# A nanobody against the RelE toxin of Pandoraea

The starting design is a 121-residue nanobody that sits against a largely helical face of RelE, an addiction module toxin from Pandoraea.

Target: MPVARNRATETGQERIRIFVTRKFAGDARNAGIANDQLYKVAREWASRGVGGNPLGAGVVKARLRNGDFRALFLEKEEIWIIFAYLFDKQDEKNVGPKTLTGFKKLAKDFKNLPAKAFEEMLRSGALVEICKND

Starting design: DVQLQESGGGSVQAGGSLTLSCTASGLVIKIEYEGWYRQAPGKERELIATILGGGRTYYKDSVQGRFIITRDNTGDNTKSTVTLQMNRLKPEDTAVYYCNTISLGLFYSTWGQGTRVTVSS

Computed backbone of the complex, before any changes:
């Protein structure tokens, strides 16, 4: 199980593209979570298969800010990571079964989006790419 | 939860018009994407018209100028109705039409059940 991402470490690390939704960016800012941490978490998952808990359908849960927060991110083609949902672990409710089902459905639809639809989300700012030095 | 209701399909002769509707209800204020797709028998589902949260629209070349996508958020903002006005219909427009609604901020994606459009020559 920890071996799944070695291929990305060796060849594809510079090709990893990381995105946040507009809402996630605001929530992360309010939680004091900088892009550097998002980049590190996404990169460790993509390259080494660590720091994330796969929940199925390309949905992965990861810890942020020393474990005070959790993020759900979607992965596409093993090199695109899209951070979409942030929650405070102190809230009593984790991702419930109904909510997780919804996340999985979104992840499947994201994987199957026509390229033009994805391009429109980027152009409109519904998704924002984050870079290594951000 | 967001619930999605499609209507407006049916049969029409070539040259005619139909209006499809897709109503999203629930927490709909944060919709970033609504799209109309179609799937003809034996073909892949294709995106034909898109409207984003800010109102920008896009059309596949085969429907540009004939189809018009609009969104109506009138009222209490708990409903969003997207319509696809289809004019000068051709037999090759025959397909099952689906709407898809995505909210990244509310973290959901919903598809309609599909509505059949048949255009006879």

Numbering runs sequentially along each chain, without an antibody scheme. Every structure and outcome here is a prediction, with no measured affinity behind it.

The binder's CDR3 covers a hydrophobic patch: Leu104 rests on target Thr21, Phe110, Ala126 and Leu127, and Phe107 on target Ala84, Phe103 and Leu106. Binder Ser109 and Trp111 hydrogen-bond to target Asp109. CDR1 and CDR2 meet the helix carrying target Ala117, Glu120 and Met121, while binder Asp1 forms a salt bridge with target Lys98.

Each trial makes one or two swaps in the parent sequence, meaning the best binder so far.

## CDR1 and CDR2 along the Glu120 helix

Q: In trial 1, is the CDR2 variant p.Tyr58Leu predicted to bind more strongly than the parent sequence?

A: Yes, more strongly. Tyr58 hydrogen-bonds to target Glu120 and Arg123 and leans on Glu120, whereas Leu58 lies against target Lys116. Exposed hydrogen bonds often gain little over bonds to water, so a compact hydrocarbon beside the lysine's stem may be the better fit. Leu58 is carried forward.

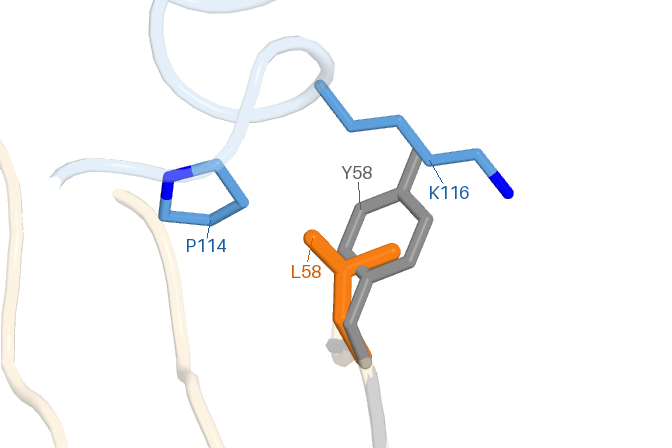
The swap p.Tyr58Leu near target Pro114 and Lys116, with the old binder laid onto the new pose (old side chain gray, new orange, target residues blue). Each close-up shows one of several predicted models, with close polar atoms joined by dashes; the discussion ignores those that don't recur across predictions.

Q: How does predicted binding shift, if at all, with p.Tyr33Arg in CDR1 in trial 2?

A: It shifts sharply downward. Tyr33 covers target Leu113 and Ala117, but the arginine variant has no reliable pose. A charged group is probably a poor cover for these nonpolar residues. Tyr33 stays.

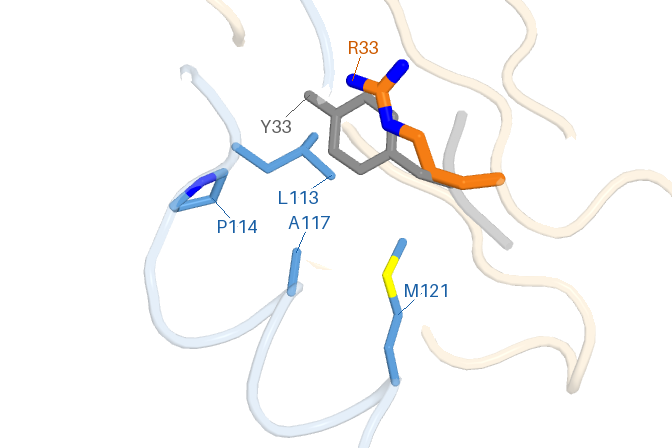
The swap p.Tyr33Arg with target Leu113, Pro114, Ala117 and Met121.

Q: Would you expect trial 3's CDR2 swaps, p.Leu52Phe and p.Arg56Tyr, to loosen the hold on the target?

A: No, they are predicted to tighten it. Phe52 keeps the leucine's contacts with target Ala117 and Glu120, using a broader surface. Arg56 sits near the like charge of target Lys116, while Tyr56 lies against Glu120. Better packing or less repulsion could explain the gain, which comes despite binder Glu32 leaving target Ala126. Both swaps are kept.

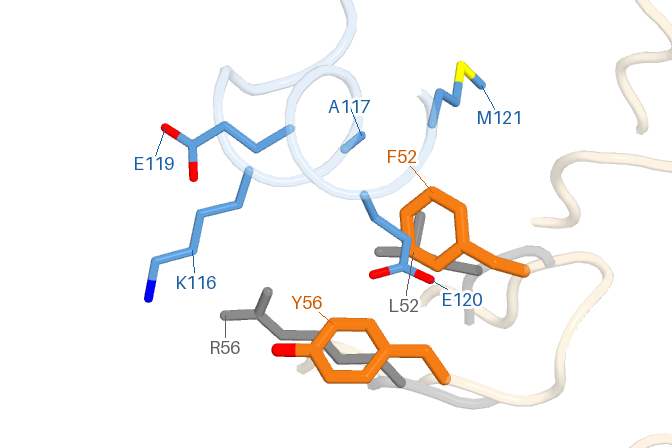
The swaps p.Leu52Phe and p.Arg56Tyr near target Lys116, Ala117, Glu120 and Met121.

## CDR3 beside Phe103 and Leu106

Q: If trial 4's p.Phe107Leu and p.Tyr108Arg were the only differences from the parent sequence, would predicted binding remain the same?

A: No, it would increase. Leu107 retains the ring's contacts with target Ala84, Tyr85 and Phe103 and adds Leu106. Tyr108 only grazes Leu106, whereas Arg108 rests on target Gly102. Binder Ile102 also reaches Leu106, and binder Glu32 and Leu104 regain target Ala126. The loop appears to settle more snugly, though neither swap can be credited alone. Both enter the parent sequence.

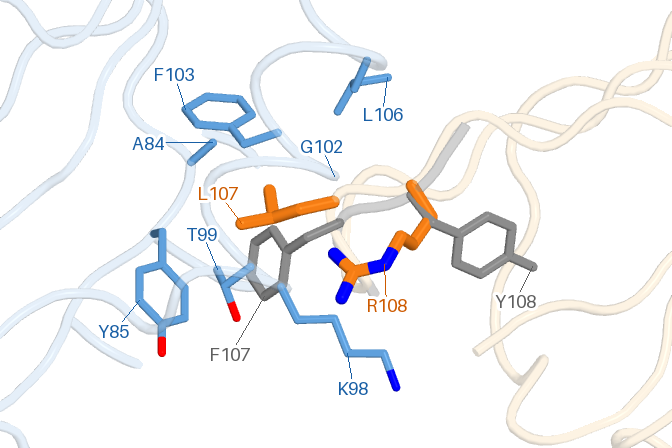
The swaps p.Phe107Leu and p.Tyr108Arg among target Ala84, Tyr85, Gly102, Phe103 and Leu106.

## CDR1 and CDR3 around the hydrophobic patch

Q: Should I expect p.Glu32Asp in CDR1 to boost binding in trial 5?

A: No, expect essentially no change. The shorter acid keeps its charge but only brushes target Ala126, on which Glu32 rests. Binder Asp1 also loses its salt bridge to target Lys98, so neither contact seems essential. Glu32 stays.

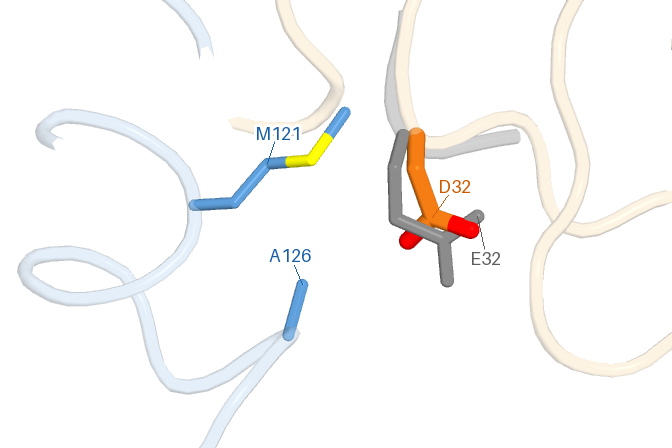
The swap p.Glu32Asp beside target Met121 and Ala126.

Q: Is trial 6's p.Glu32Lys variant predicted to be a stronger binder than the parent sequence?

A: No, far weaker. Lys32 finds no stable partner and the Asp1 salt bridge disappears, although binder Tyr33 picks up target Met121. Aspartate gives up similar contacts without penalty, so the reversed charge is the likelier cause, though no specific repulsion is evident. The swap is dropped.

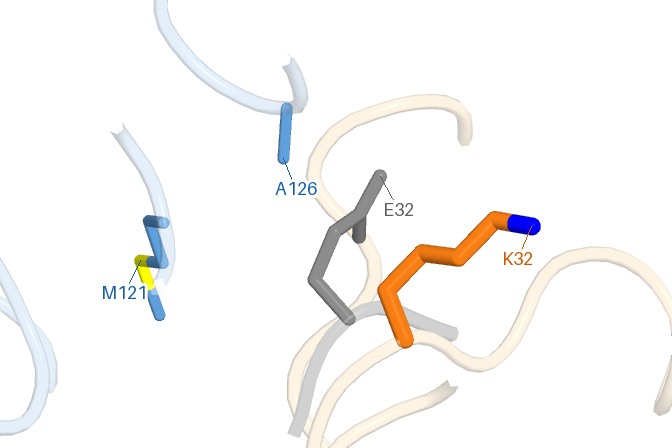
The swap p.Glu32Lys beside target Met121 and Ala126.

Q: In trial 7, which way does predicted binding move with p.Tyr33Gly in CDR1 and p.Leu107Val in CDR3?

A: Steeply downward. Gly33 loses target Leu113, and Val107 loses target Ala84, Tyr85, Phe103 and Leu106. The binder shifts, bringing its framework Tyr37 onto target Asp109 and moving its Leu47 from target Pro114 to Leu113. Shrinking two nonpolar contacts at once probably unseats it. Neither swap is kept.

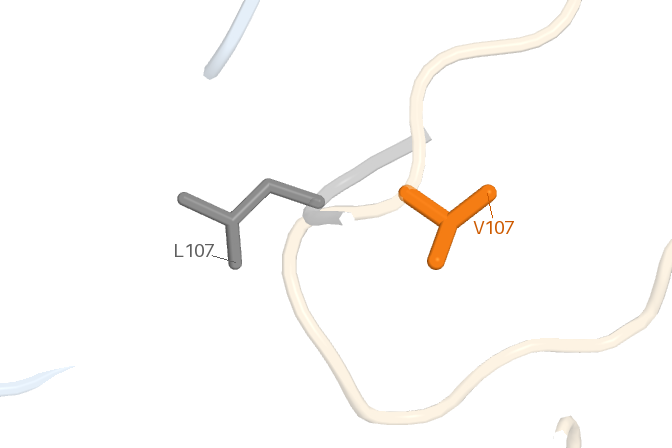
The swap p.Leu107Val, with the old binder laid onto the new pose and no target residue near enough to draw.

Q: Would you expect p.Tyr33Phe in CDR1 with p.Leu104Glu in CDR3 to loosen the hold in trial 8?

A: Yes, the predicted hold loosens greatly, and no dependable pose emerges. Leu104 normally nestles among target Thr21, Leu106, Phe110, Ala126 and Leu127, where burying a carboxylate should be costly. Phe33 merely removes a hydroxyl from the ring that covers target Leu113. Glutamate is the likelier culprit, but the pair cannot establish that. Both are discarded.

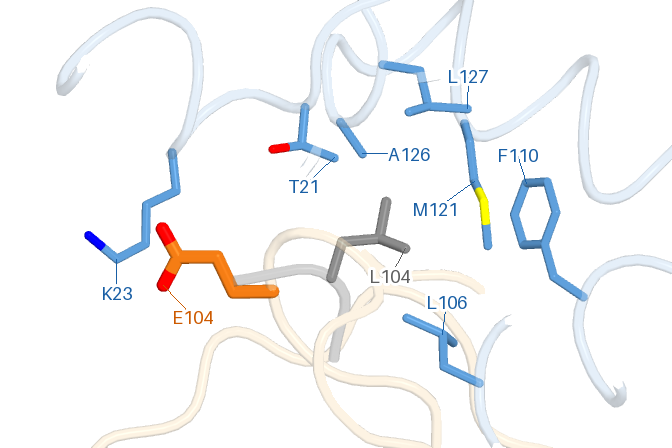
The swap p.Leu104Glu among target Thr21, Leu106, Phe110, Ala126 and Leu127, with the variant laid onto the earlier design's pose.

## CDR2 and the rim near Arg22 and Lys23

Q: If trial 9 changed only p.Gly53Arg in CDR2 and p.Gly105Asp in CDR3, would predicted binding remain the same?

A: Yes, about the same. Gly53 has no lasting contact, while Arg53 approaches the like charge of target Arg22. Gly105 skims target Lys23, while Asp105 packs against it and hydrogen-bonds to its backbone. Binder Phe52 gains target Met121. These effects may cancel, or each may be small. Both glycines stay.

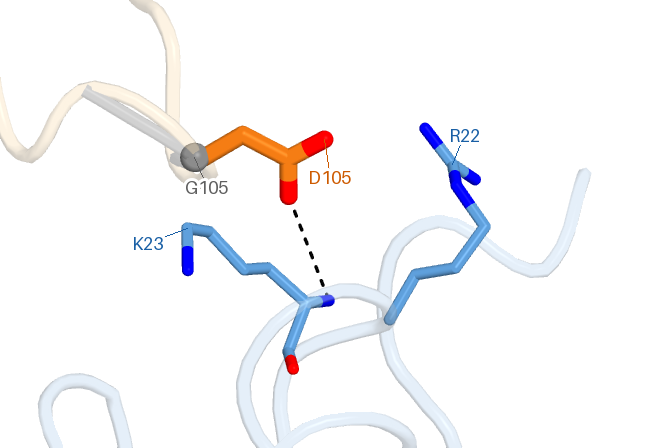
The swap p.Gly105Asp beside target Arg22 and Lys23.

Q: Should I expect a boost from trial 10's p.Phe52Asn in CDR2 and p.Ser103Thr in CDR3?

A: No, expect a large decline. Asn52 trades the ring's packing against target Ala117 and Glu120 for a hydrogen bond to the Glu120 backbone. Thr103 loses serine's faint touch on target Leu106. The Asp1 salt bridge goes, and new contacts from binder Tyr33, Leu58 and Ile102 do not compensate. Losing the ring plausibly matters most, though it is not tested alone. The pair is rejected.

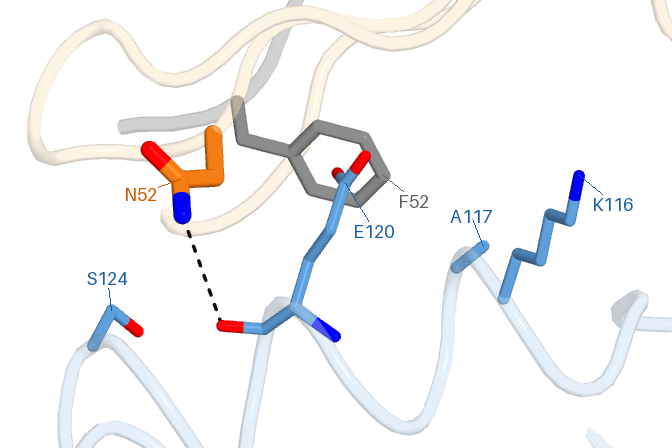
The swap p.Phe52Asn near target Lys116, Ala117, Glu120 and Ser124.

Q: In trial 11, is p.Gly53Arg alone predicted to bind more strongly than the parent sequence?

A: No, about equally. Like the glycine, this arginine makes no persistent contact. Binder Phe52 gains target Met121, while binder Glu32 releases target Ala126. This suggests that Asp105 in trial 9 was not offsetting any large penalty, and so added little itself. Gly53 stays.

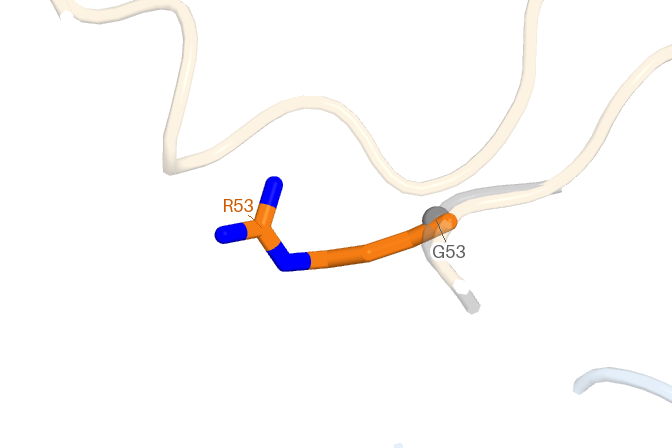
The swap p.Gly53Arg, with no target residue near enough to draw.

Q: How does predicted binding respond to p.Lys30Thr in CDR1 in trial 12?

A: It hardly shifts. Lys30 lies near the like charge of target Arg22, and Thr30 has no steady contact. The Asp1 salt bridge is lost as well. Water may already screen the repulsion, leaving little to gain by removing it. Lys30 is retained.

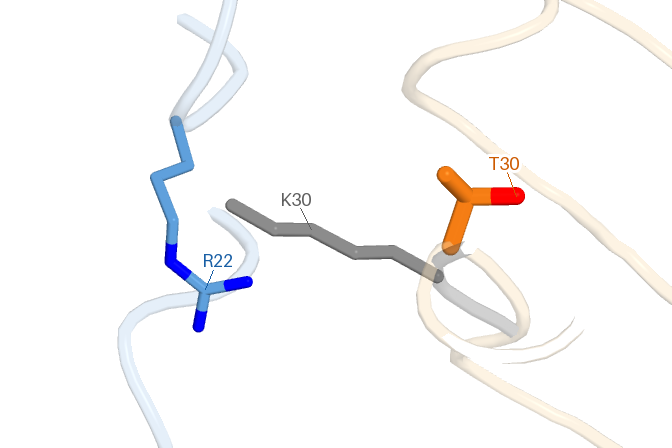
The swap p.Lys30Thr near target Arg22.

Q: Would you expect trial 13's CDR2 swaps, p.Phe52Arg and p.Leu58Phe, to loosen the hold?

A: Yes, the modelled hold is much looser. Arg52 still lies on target Ala117 and Glu120, but forms no salt bridge to repay its positive charge. Phe58 only grazes target Lys116, against which Leu58 packs. Binder Glu32 gains target Met121, and the Asp1 salt bridge breaks. Either swap could contribute, and neither is kept.

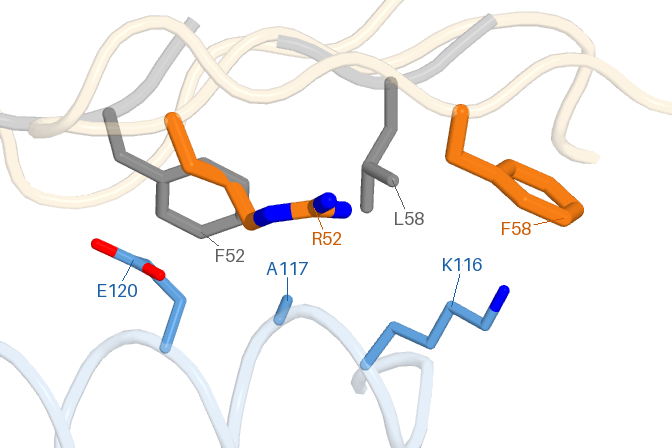
The swaps p.Phe52Arg and p.Leu58Phe near target Lys116, Ala117 and Glu120.

## Across the three loops

Q: If p.Leu107Gln in CDR3 were the only difference in trial 14, would predicted binding remain the same?

A: No, it would decrease greatly. Gln107 still touches target Tyr85 and Phe103, and hydrogen-bonds to the backbone of target Ala84. However, binder residues 102, 104 and 107 all lose target Leu106, with Ile102 gaining target Phe110 instead. One hydrogen bond apparently cannot repay placing an amide in this hydrophobic pocket. Leu107 stays.

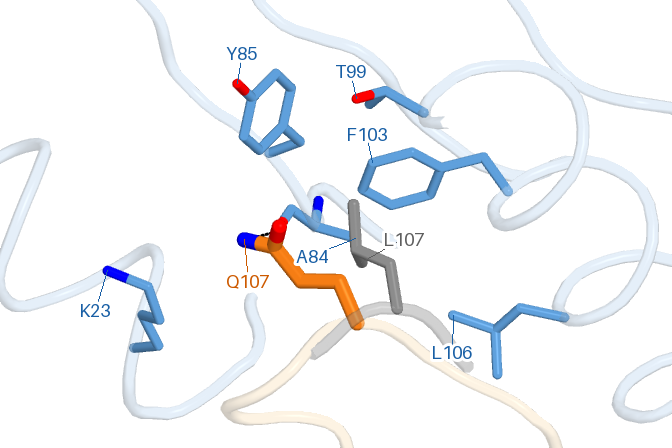
The swap p.Leu107Gln among target Ala84, Tyr85, Phe103 and Leu106.

Q: Should I expect p.Tyr33Ser in CDR1 and p.Leu104Tyr in CDR3 to boost binding in trial 15?

A: No, expect a steep decline. Ser33 no longer reaches target Leu113. Tyr104 keeps target Leu106 and Phe110 and adds Met121, but loses Thr21, Ala126 and Leu127. The pose changes, taking binder Phe52 off target Glu120. The ring may be too bulky for leucine's niche, and the serine too small for tyrosine's. Both are dropped.

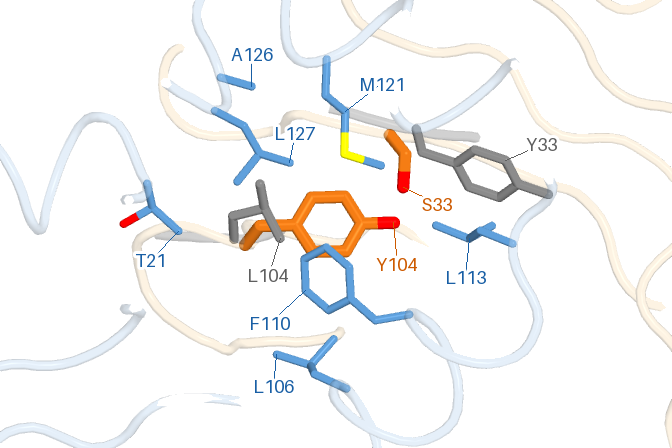
The swaps p.Leu104Tyr and p.Tyr33Ser near target Thr21, Leu106, Phe110, Leu113 and Met121.

Q: Is trial 16's variant, p.Tyr33Ile in CDR1 with p.Leu58Phe in CDR2, predicted to be stronger than the parent sequence?

A: No, weaker. Ile33 contacts target Met121 instead of Leu113, while Phe58, like leucine, rests on target Lys116. Binder Asp1 and Glu32 lose their partners. The drop is milder than in the other trials that replace Tyr33, perhaps because both positions retain nonpolar contacts, but the accompanying swaps differ. Neither is adopted.

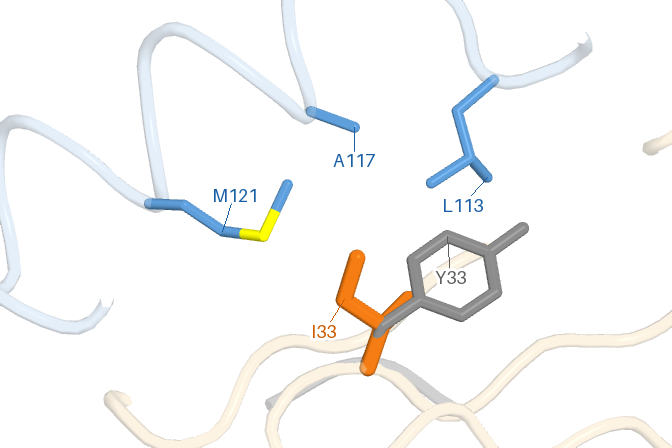
The swap p.Tyr33Ile near target Leu113, Ala117 and Met121.

Q: In trial 17, how does predicted binding shift with p.Ile31Leu in CDR1 and p.Tyr56Arg in CDR2?

A: It stays about level. Neither residue at position 31 holds a target contact. Arg56 keeps tyrosine's packing on target Glu120 and adds a salt bridge, but also lies against the like charge of target Arg123, so attraction and repulsion may balance. Binder Tyr33 gains target Met121. This tolerance hints that Phe52 mattered more in trial 3, without proving it. The parent sequence stands.

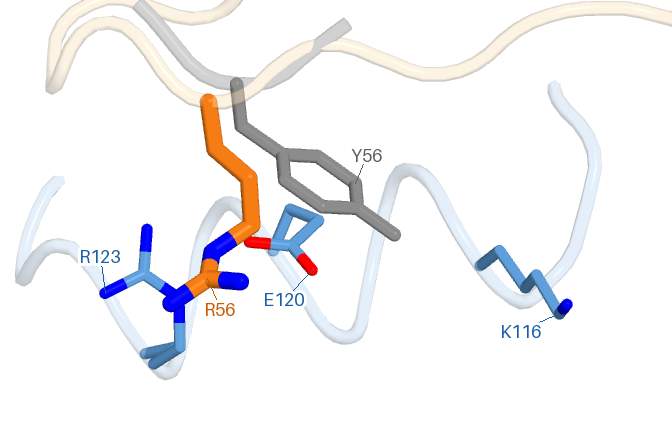
The swap p.Tyr56Arg near target Lys116, Glu120 and Arg123.

## The whole interface

The best design comes from trial 4 and carries p.Leu52Phe, p.Arg56Tyr, p.Tyr58Leu, p.Phe107Leu and p.Tyr108Arg. It is predicted to bind far better than the start, with a confidently modelled interface.

Final design: DVQLQESGGGSVQAGGSLTLSCTASGLVIKIEYEGWYRQAPGKERELIATIFGGGYTLYKDSVQGRFIITRDNTGDNTKSTVTLQMNRLKPEDTAVYYCNTISLGLLRSTWGQGTRVTVSS

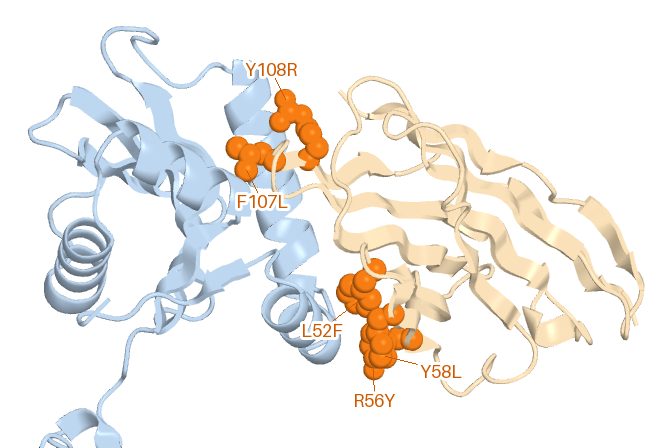
The whole final complex, with the target pale blue, the binder pale orange and side chains that differ from the start as orange spheres.

The predictions favor a binder that covers this target's nonpolar surfaces with closely fitting side chains. In CDR3, that means Leu104 by target Phe110 and Leu127, and Leu107 by target Tyr85 and Phe103, supported by binder Ile102 and Arg108. In the other loops, it means Tyr33 over target Leu113, Phe52 over Ala117 and Glu120, and Leu58 against Lys116. Binder Ser109 and Trp111 keep their hydrogen bonds to target Asp109, though neither is varied.

Position 32 fares better with an acid than with lysine. Binder positions 30, 31, 53, 56 and 105 tolerate the swaps tried, and the Asp1 salt bridge appears dispensable.

The predictions disfavor arginine at 33, lysine at 32 and glutamine at 107, each tested alone. Paired swaps also caution against shrinking 33 or 107, putting charge or bulk at 104, making 52 polar or charged, and returning a ring to 58. Here, a new hydrogen bond is a poor trade for hydrophobic packing.